The target, a bacterial DUF2442 domain-containing protein: MNPCVKTVQVTDDYSLILQFTDGSRGVYDCKPLLDFGVFKELRDKPYFKRAAVEHGTVVWPHEQDICPDTLYLDSVKLENAT

The starting binder, an antibody Fv: VH: QVQLQESGPGLVKPSETLSLTCTVSGFLDSNLEVHWVRQAPGKGLEWLGVIDTDEDKEYNTPFTSRLTISVDTSKNQFSLKLSSVTAADTAVYYCARMRLTYFLHWGQGTLVTVSS VL: EIVLTQSPDFQSVTPKEKVTITCRASQSIHKYLHWYQQKPDQSPKLLIKLASRLESGIPSRFSGSGSGTDFTLTINSLEAEDAATYYCQQGDKMPETFGQGTKLEIK

Here is the predicted structure of the unmutated complex.
Amino acid sequence: MNPCVKTVQVTDDYSLILQFTDGSRGVYDCKPLLDFGVFKELRDKPYFKRAAVEHGTVVWPHEQDICPDTLYLDSVKLENAT
Amino acid sequence: QVQLQESGPGLVKPSETLSLTCTVSGFLDSNLEVHWVRQAPGKGLEWLGVIDTDEDKEYNTPFTSRLTISVDTSKNQFSLKLSSVTAADTAVYYCARMRLTYFLHWGQGTLVTVSS
Amino acid sequence: EIVLTQSPDFQSVTPKEKVTITCRASQSIHKYLHWYQQKPDQSPKLLIKLASRLESGIPSRFSGSGSGTDFTLTINSLEAEDAATYYCQQGDKMPETFGQGTKLEIK
């Protein structure tokens, strides 16, 4: 089982800065999601900034969530890129 | 565990400015958004406004001309100033942290009495 | 602004009885309605979030239901410690708003 999300910080460019339960850190780009279904609501920056951690993943007020495996596997890792 | 604590003078004279501070401590798993809510004695809860650590803010409409909410991010301190107070502004003032859409963490509240 | 109207404003209740408090919104707030308990000289305490989700540490005798405009808080077997004022709150749209409160007293 992949590590879960421990903390989330949002950015001005629709990215999530994530810390995972294994201590690793990553950046996840939400821009590709903004055109699809329930994630269109994330385009509103005040709304996007209300992201929180629930059940080991990132959730928004109207229950948009991202699979925790997606966040772990698809984020750009901040530790030792080379 | 997030903790909020209000502080400030308990007595303010009419027409003067009410000034309060909320200090936030503890582990935060997401962006910090602090709301101010007040409660007149024997009355219900009244939302005053919100500010986040990016200094984005919103005020409840009746208070837009008198209310200033600010943050000092170096100290994790949130401030409320309400100008031109009257007896109607006598209340317990709370700061609270919203998580998603609900107020999960509340300060203990501080009573401010507006009296001569 | 979304107005929340609670009913009743006040209720005197015998221990062990079931208590129901309603909250009606002036427009749909989907399920973004939350319930708080406030005892004298204390801060509000979150009981129910998202209409029906019990907050951690809250006794299972509390439950919530509803969506859209009509919401209910239920206390299934009232205990003496449940004497308090109860508030609903919506977080769907700013300004954040609260119901006027429902005071429960124990006979």

The site is formed by the target stretches K6 to V10, K49 to E54 and V59 to E63, along with D12. It offers strand backbone for hydrogen bonding and a nonpolar patch around A52, W60 and P61. Positive charge comes from helical K49 and R50, and negative charge from E54 in a strand and D12 and E63 in loops.

All structures and outcomes here express how a predictive model sees the interface, and none was measured in a laboratory. Residues are numbered sequentially along each chain, without an antibody numbering scheme. Each mutant is compared with the parent sequence, meaning the best design up to that point.

What happens with heavy-chain D29->I, in CDR-H1?

Computed binding goes down sharply. In the parent sequence, heavy-chain D29 pairs its backbone with that of target V8 and rests against target V53. With isoleucine, the antibody can no longer be placed reliably on the target. Isoleucine could in principle make the same backbone hydrogen bond, so the aspartate side chain may act indirectly, perhaps by holding the loop in a shape that meets the target strand. D29 stays.

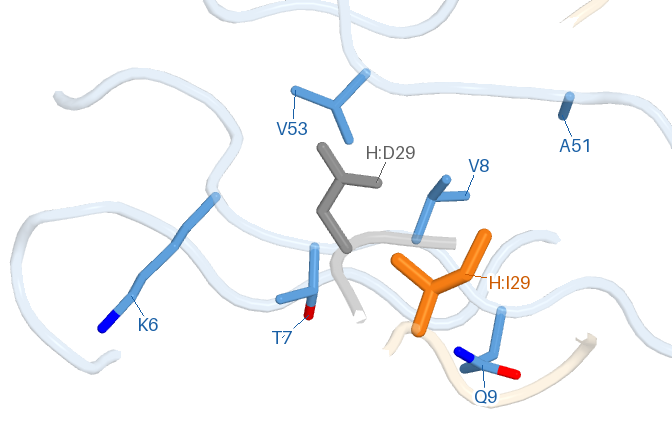
Heavy-chain D29->I is shown with the mutant laid onto the parent's pose, the old side chain in gray, the new one in orange, and target K6, T7, V8, Q9, A51 and V53 in blue. These views use one predicted model apiece and draw its polar contacts as dashes; the discussion ignores those that don't recur across predictions.

How does the neighboring replacement, heavy-chain S30->N, fare?

The modelled interface deteriorates severely. Heavy-chain S30 only grazes target V8, Q9, A51 and A52, yet the asparagine mutant has no dependable binding arrangement. A plausible reading is that serine lies in a tight space between two target segments, where a longer amide side chain does not fit. Light contact need not mean that a position is free to vary, and the serine is kept.

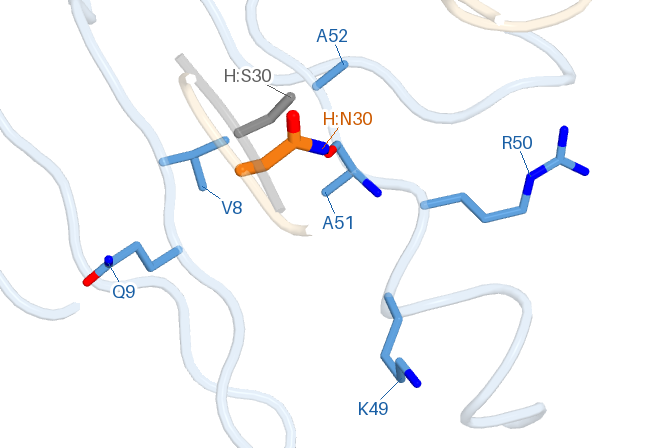
Heavy-chain S30->N is shown among target V8, Q9, K49, R50, A51 and A52.

What does heavy-chain R99->H do in CDR-H3?

It is predicted to strengthen binding. The arginine hydrogen bonds to the backbone of target V53, whereas the histidine bonds to target E54. Elsewhere, the salt bridge from light-chain E96 to target R50 drops out. The compact polar ring may suit this spot better than a long, flexible side chain, though the exchange of contacts does not by itself explain the gain. This mutant becomes the parent sequence.

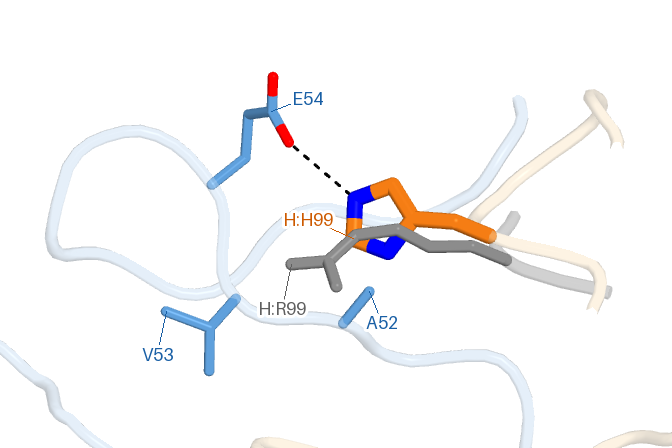
Heavy-chain R99->H is shown beside target A52, V53 and E54.

What is the effect of light-chain H30->S, in CDR-L1?

Predicted binding is essentially unchanged. Neither histidine nor serine keeps up a contact with the target, so removing the ring costs no direct interaction and supplies none. The parent sequence retains its histidine.

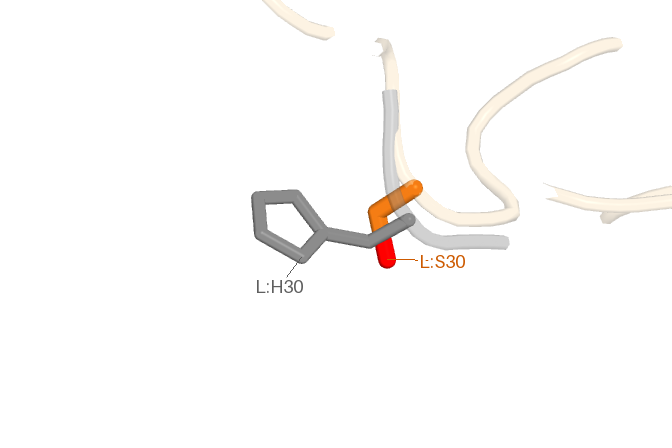
Light-chain H30->S is shown with no target residue near enough to draw.

And if the replacement is heavy-chain H99->Y?

Predicted binding is greatly reduced. Heavy-chain H99 hydrogen bonds to target E54, while the tyrosine mutant yields no trustworthy placement whose contacts could be read. Tyrosine can also donate a hydrogen bond, so shape is the likelier problem. Histidine is smaller and arginine can bend, but a long, rigid phenol may have nowhere to go against the target strand. H99 is kept.

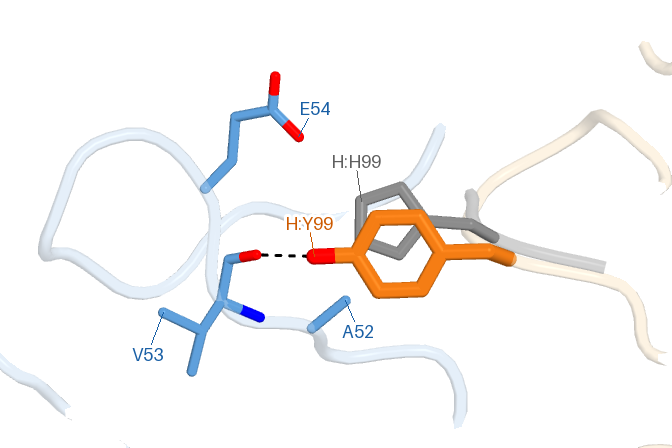
Heavy-chain H99->Y is shown with target A52, V53 and E54.

What comes of light-chain Y32->H, in CDR-L1?

Computed binding goes down. The tyrosine lies against target H62. Histidine keeps that contact, adds packing against target P61 and hydrogen bonds to the P61 backbone. Meanwhile, heavy-chain L100 trades contact with target V59 for target E54, and heavy-chain Y102 gains a hydrogen bond to that same glutamate. These contacts do not readily explain the loss, and they show that a busier interface need not be a better one. The tyrosine stays.

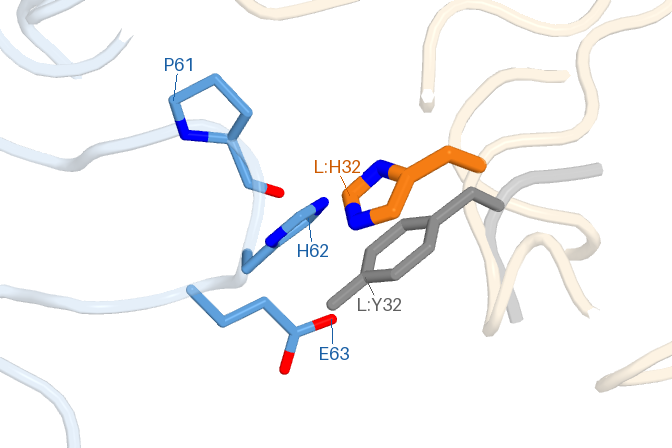
Light-chain Y32->H is shown next to target P61, H62 and E63.

How does the design respond to heavy-chain M98->D, in CDR-H3?

The modelled interface improves. Methionine makes only glancing contact with target R50, and aspartate forms a salt bridge with it. The backbone hydrogen bond to R50 passes from heavy-chain L100 to light-chain G91, and light-chain D92 settles against target H62. The gain probably comes from giving the positive arginine a negative partner where it had a nonpolar neighbor. D98 joins H99 in the heavy chain of the parent sequence.

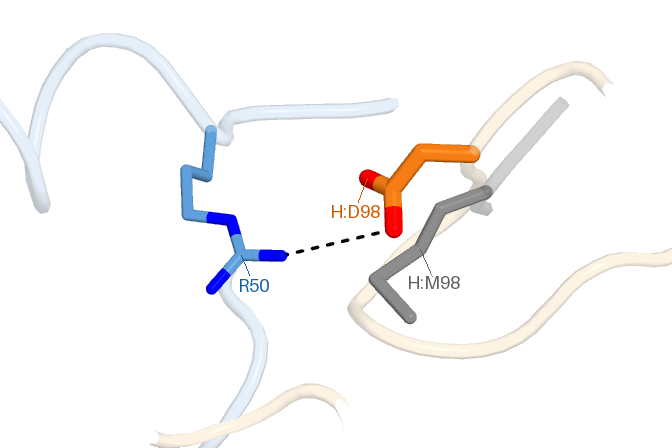
Heavy-chain M98->D is shown with target R50.

What about heavy-chain D98->Y at the same position?

This replacement is predicted to weaken binding. Tyrosine leans against target R50 but cannot replace the salt bridge. Light-chain G91 also loses its backbone hydrogen bond to R50, and light-chain D92 loses both its hydrogen bond and its packing with target H62, although light-chain K31 gains packing against target E63. With both methionine and tyrosine falling behind aspartate, a short acid seems to serve better here than uncharged bulk. D98 remains.

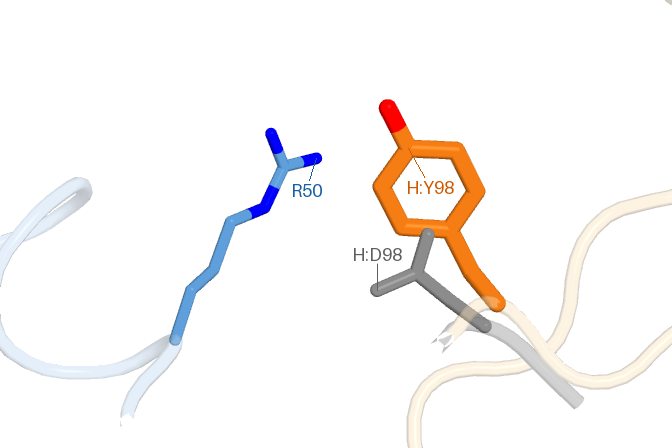
Heavy-chain D98->Y is shown beside target R50.

Back in CDR-H1, what does heavy-chain D29->M bring?

Computed binding falls steeply. The parent's backbone pairing with target V8 and its contact with target V53 give way to a complex with no reliable arrangement. Methionine is unbranched and flexible, so the branching of isoleucine is unlikely to be the whole reason for the earlier result. Both mutants lack the short, charged side chain that this loop may depend on. The parent sequence stays as it is.

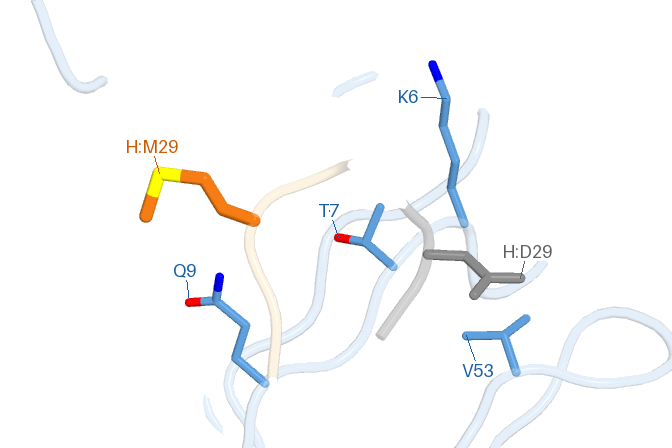
Heavy-chain D29->M is shown with the mutant laid onto the parent's pose, near target K6, T7, Q9 and V53.

Where does heavy-chain T101->D, in CDR-H3, leave the design?

Computed binding goes up. Threonine and aspartate both sit against target P61, so the visible changes lie elsewhere. Heavy-chain H99 gains packing against target A52 and E54, and heavy-chain N31 gains a hydrogen bond to the backbone of target V10, while heavy-chain S30 eases away from A52. The aspartate may help seat the loops, and its charge may suit nearby target R50, but it makes no steady salt bridge and the cause is uncertain. D101 is carried into the parent sequence.

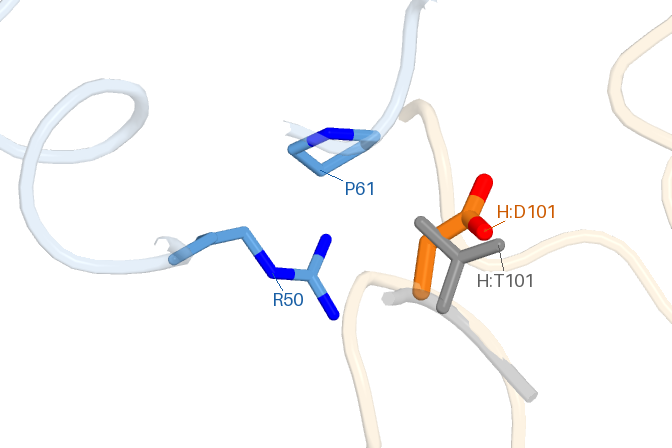
Heavy-chain T101->D is shown with target R50 and P61.

How does light-chain H30->S fare in this parent sequence?

Predicted binding is reduced. As before, neither residue holds a lasting contact with the target. Across the interface, however, heavy-chain H99 loses its hydrogen bond and packing with target E54, and heavy-chain N31 loses its bond to the backbone of target V10. Heavy-chain E33 and D101 gain salt bridges to target R50, and heavy-chain S30 gains contact with target A52.

Nothing at the replaced position explains these shifts. Still, a replacement that is neutral in one sequence can evidently come out differently in another. Light-chain H30 is kept.

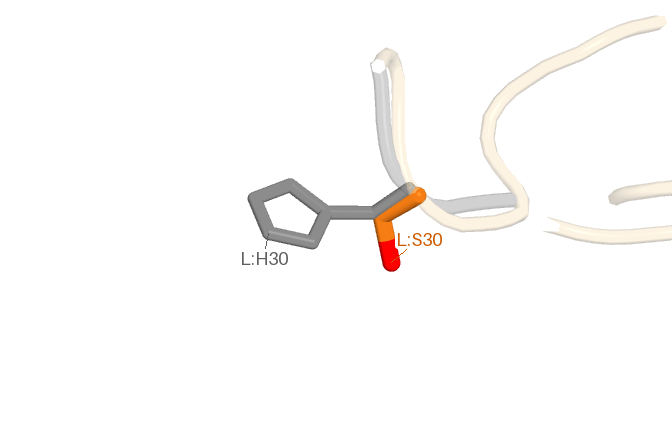
Light-chain H30->S is shown in this later parent, with no target residue close enough to appear.

What follows from light-chain G91->K, in CDR-L3?

The modelled interface deteriorates. Glycine hydrogen bonds to target R50 through its backbone, whereas lysine brings a positive charge close to that arginine. Heavy-chain D98 loses its salt bridge to R50 as heavy-chain D101 picks one up. Heavy-chain N31 and H99 let go of target V10 and A52 respectively, while heavy-chain S30 and L100 gain packing against target A52 and E54. Repulsion between like charges is the likely cause, possibly with crowding where glycine left room. G91 stays.

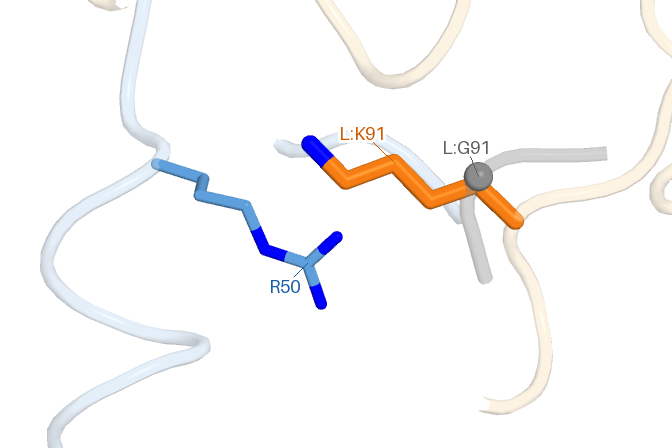
Light-chain G91->K is shown next to target R50.

What is the result of light-chain L50->I, in CDR-L2?

Computed binding holds about level. Leucine rests against target E63, and its isomer makes no persistent contact with the target. Contact between a nonpolar side chain and a charged loop residue probably contributes little, which would explain why it can be spared. The replacement is not carried forward.

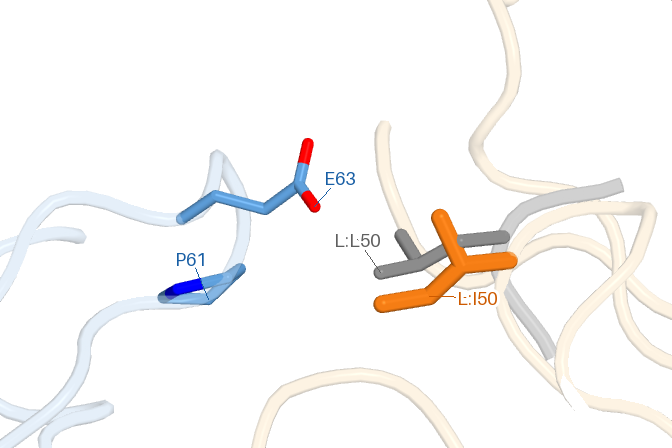
Light-chain L50->I is shown near target P61 and E63.

What happens one residue away, with light-chain K49->Y in the framework?

It is predicted to weaken binding substantially. Light-chain K49 forms a salt bridge with target E54, and tyrosine finds no stable partner on the target. CDR-H3 loosens too: heavy-chain H99 loses its packing against target A52 and E54, and heavy-chain L100 loses its backbone hydrogen bond to target R50. Although it lies outside the CDRs, the lysine appears both to balance the charge of E54 and to support the adjacent loop. It is retained.

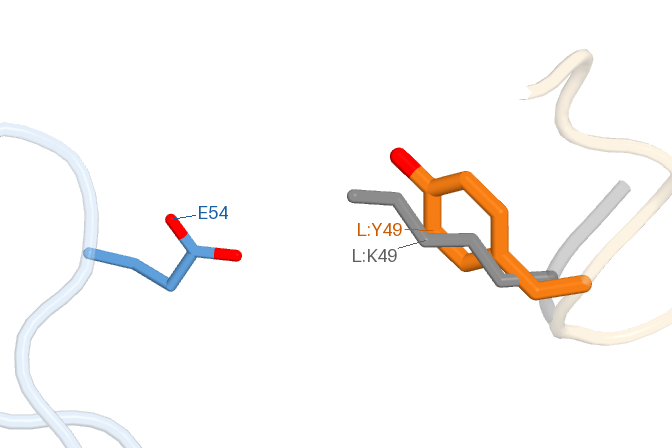
Light-chain K49->Y is shown with target E54.

How does heavy-chain D29->K, in CDR-H1, turn out?

Predicted binding is much reduced. Where aspartate pairs with the backbone of target V8 and contacts target V53, lysine merely brushes target T7. Heavy-chain F27 comes away from target K6 and T7, and heavy-chain L100 from target V59. A positive charge near target K6 may add to the trouble, but uncharged isoleucine and methionine also fare badly, so losing the aspartate is the likelier common cause. The parent sequence keeps D29.

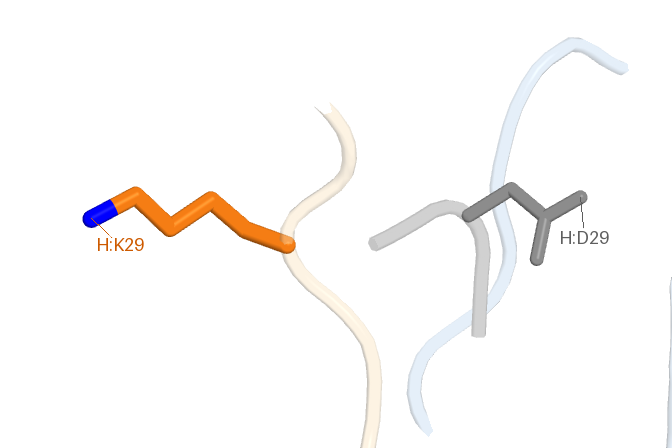
Heavy-chain D29->K is shown with the parent binder laid onto the mutant's pose and no target residue near enough to draw.

Which design comes out best overall?

It is the one combining heavy-chain M98->D, R99->H and T101->D, all in CDR-H3. Its predicted binding is greatly improved over the starting binder, and its interface is modelled with confidence.

Its sequence: VH: QVQLQESGPGLVKPSETLSLTCTVSGFLDSNLEVHWVRQAPGKGLEWLGVIDTDEDKEYNTPFTSRLTISVDTSKNQFSLKLSSVTAADTAVYYCARDHLDYFLHWGQGTLVTVSS VL: EIVLTQSPDFQSVTPKEKVTITCRASQSIHKYLHWYQQKPDQSPKLLIKLASRLESGIPSRFSGSGSGTDFTLTINSLEAEDAATYYCQQGDKMPETFGQGTKLEIK

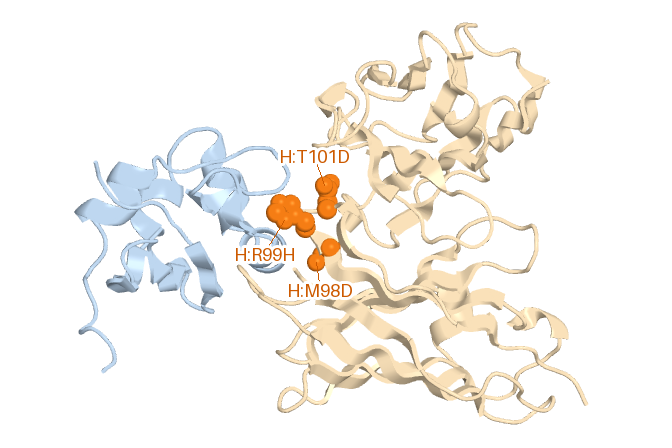
The whole final complex is shown with the target in pale blue, the binder in pale orange and the side chains that differ from the start as orange spheres.

What does this target want from a binder?

The predictions favor acidic side chains around the target's basic pair. Heavy-chain D52, D54 and D56 meet target K49, while heavy-chain D98 and light-chain E96 meet target R50, helped by the backbone of light-chain G91. The target's acids take basic partners, with light-chain K49 at target E54 and light-chain K31 and R53 at target E63. Of these positions, only heavy-chain 98 and light-chain 49 and 91 are tested directly.

In CDR-H3, the predictions favor a compact polar histidine at heavy-chain 99 and aspartate over threonine at 101, with nonpolar L100 covering target A52, V59, W60 and P61. Tyrosine is preferred to histidine at light-chain 32, against target H62. Along the target strand from K6 to V10, the preference is for aspartate at heavy-chain 29 and a small serine at 30, flanked by contacts from heavy-chain F27 and N31.

The largest predicted losses come from replacing heavy-chain D29, putting asparagine at heavy-chain 30 or tyrosine at heavy-chain 99, and giving up the lysine at light-chain 49. The predictions also argue against removing the acid at heavy-chain 98 or placing a positive charge beside target R50.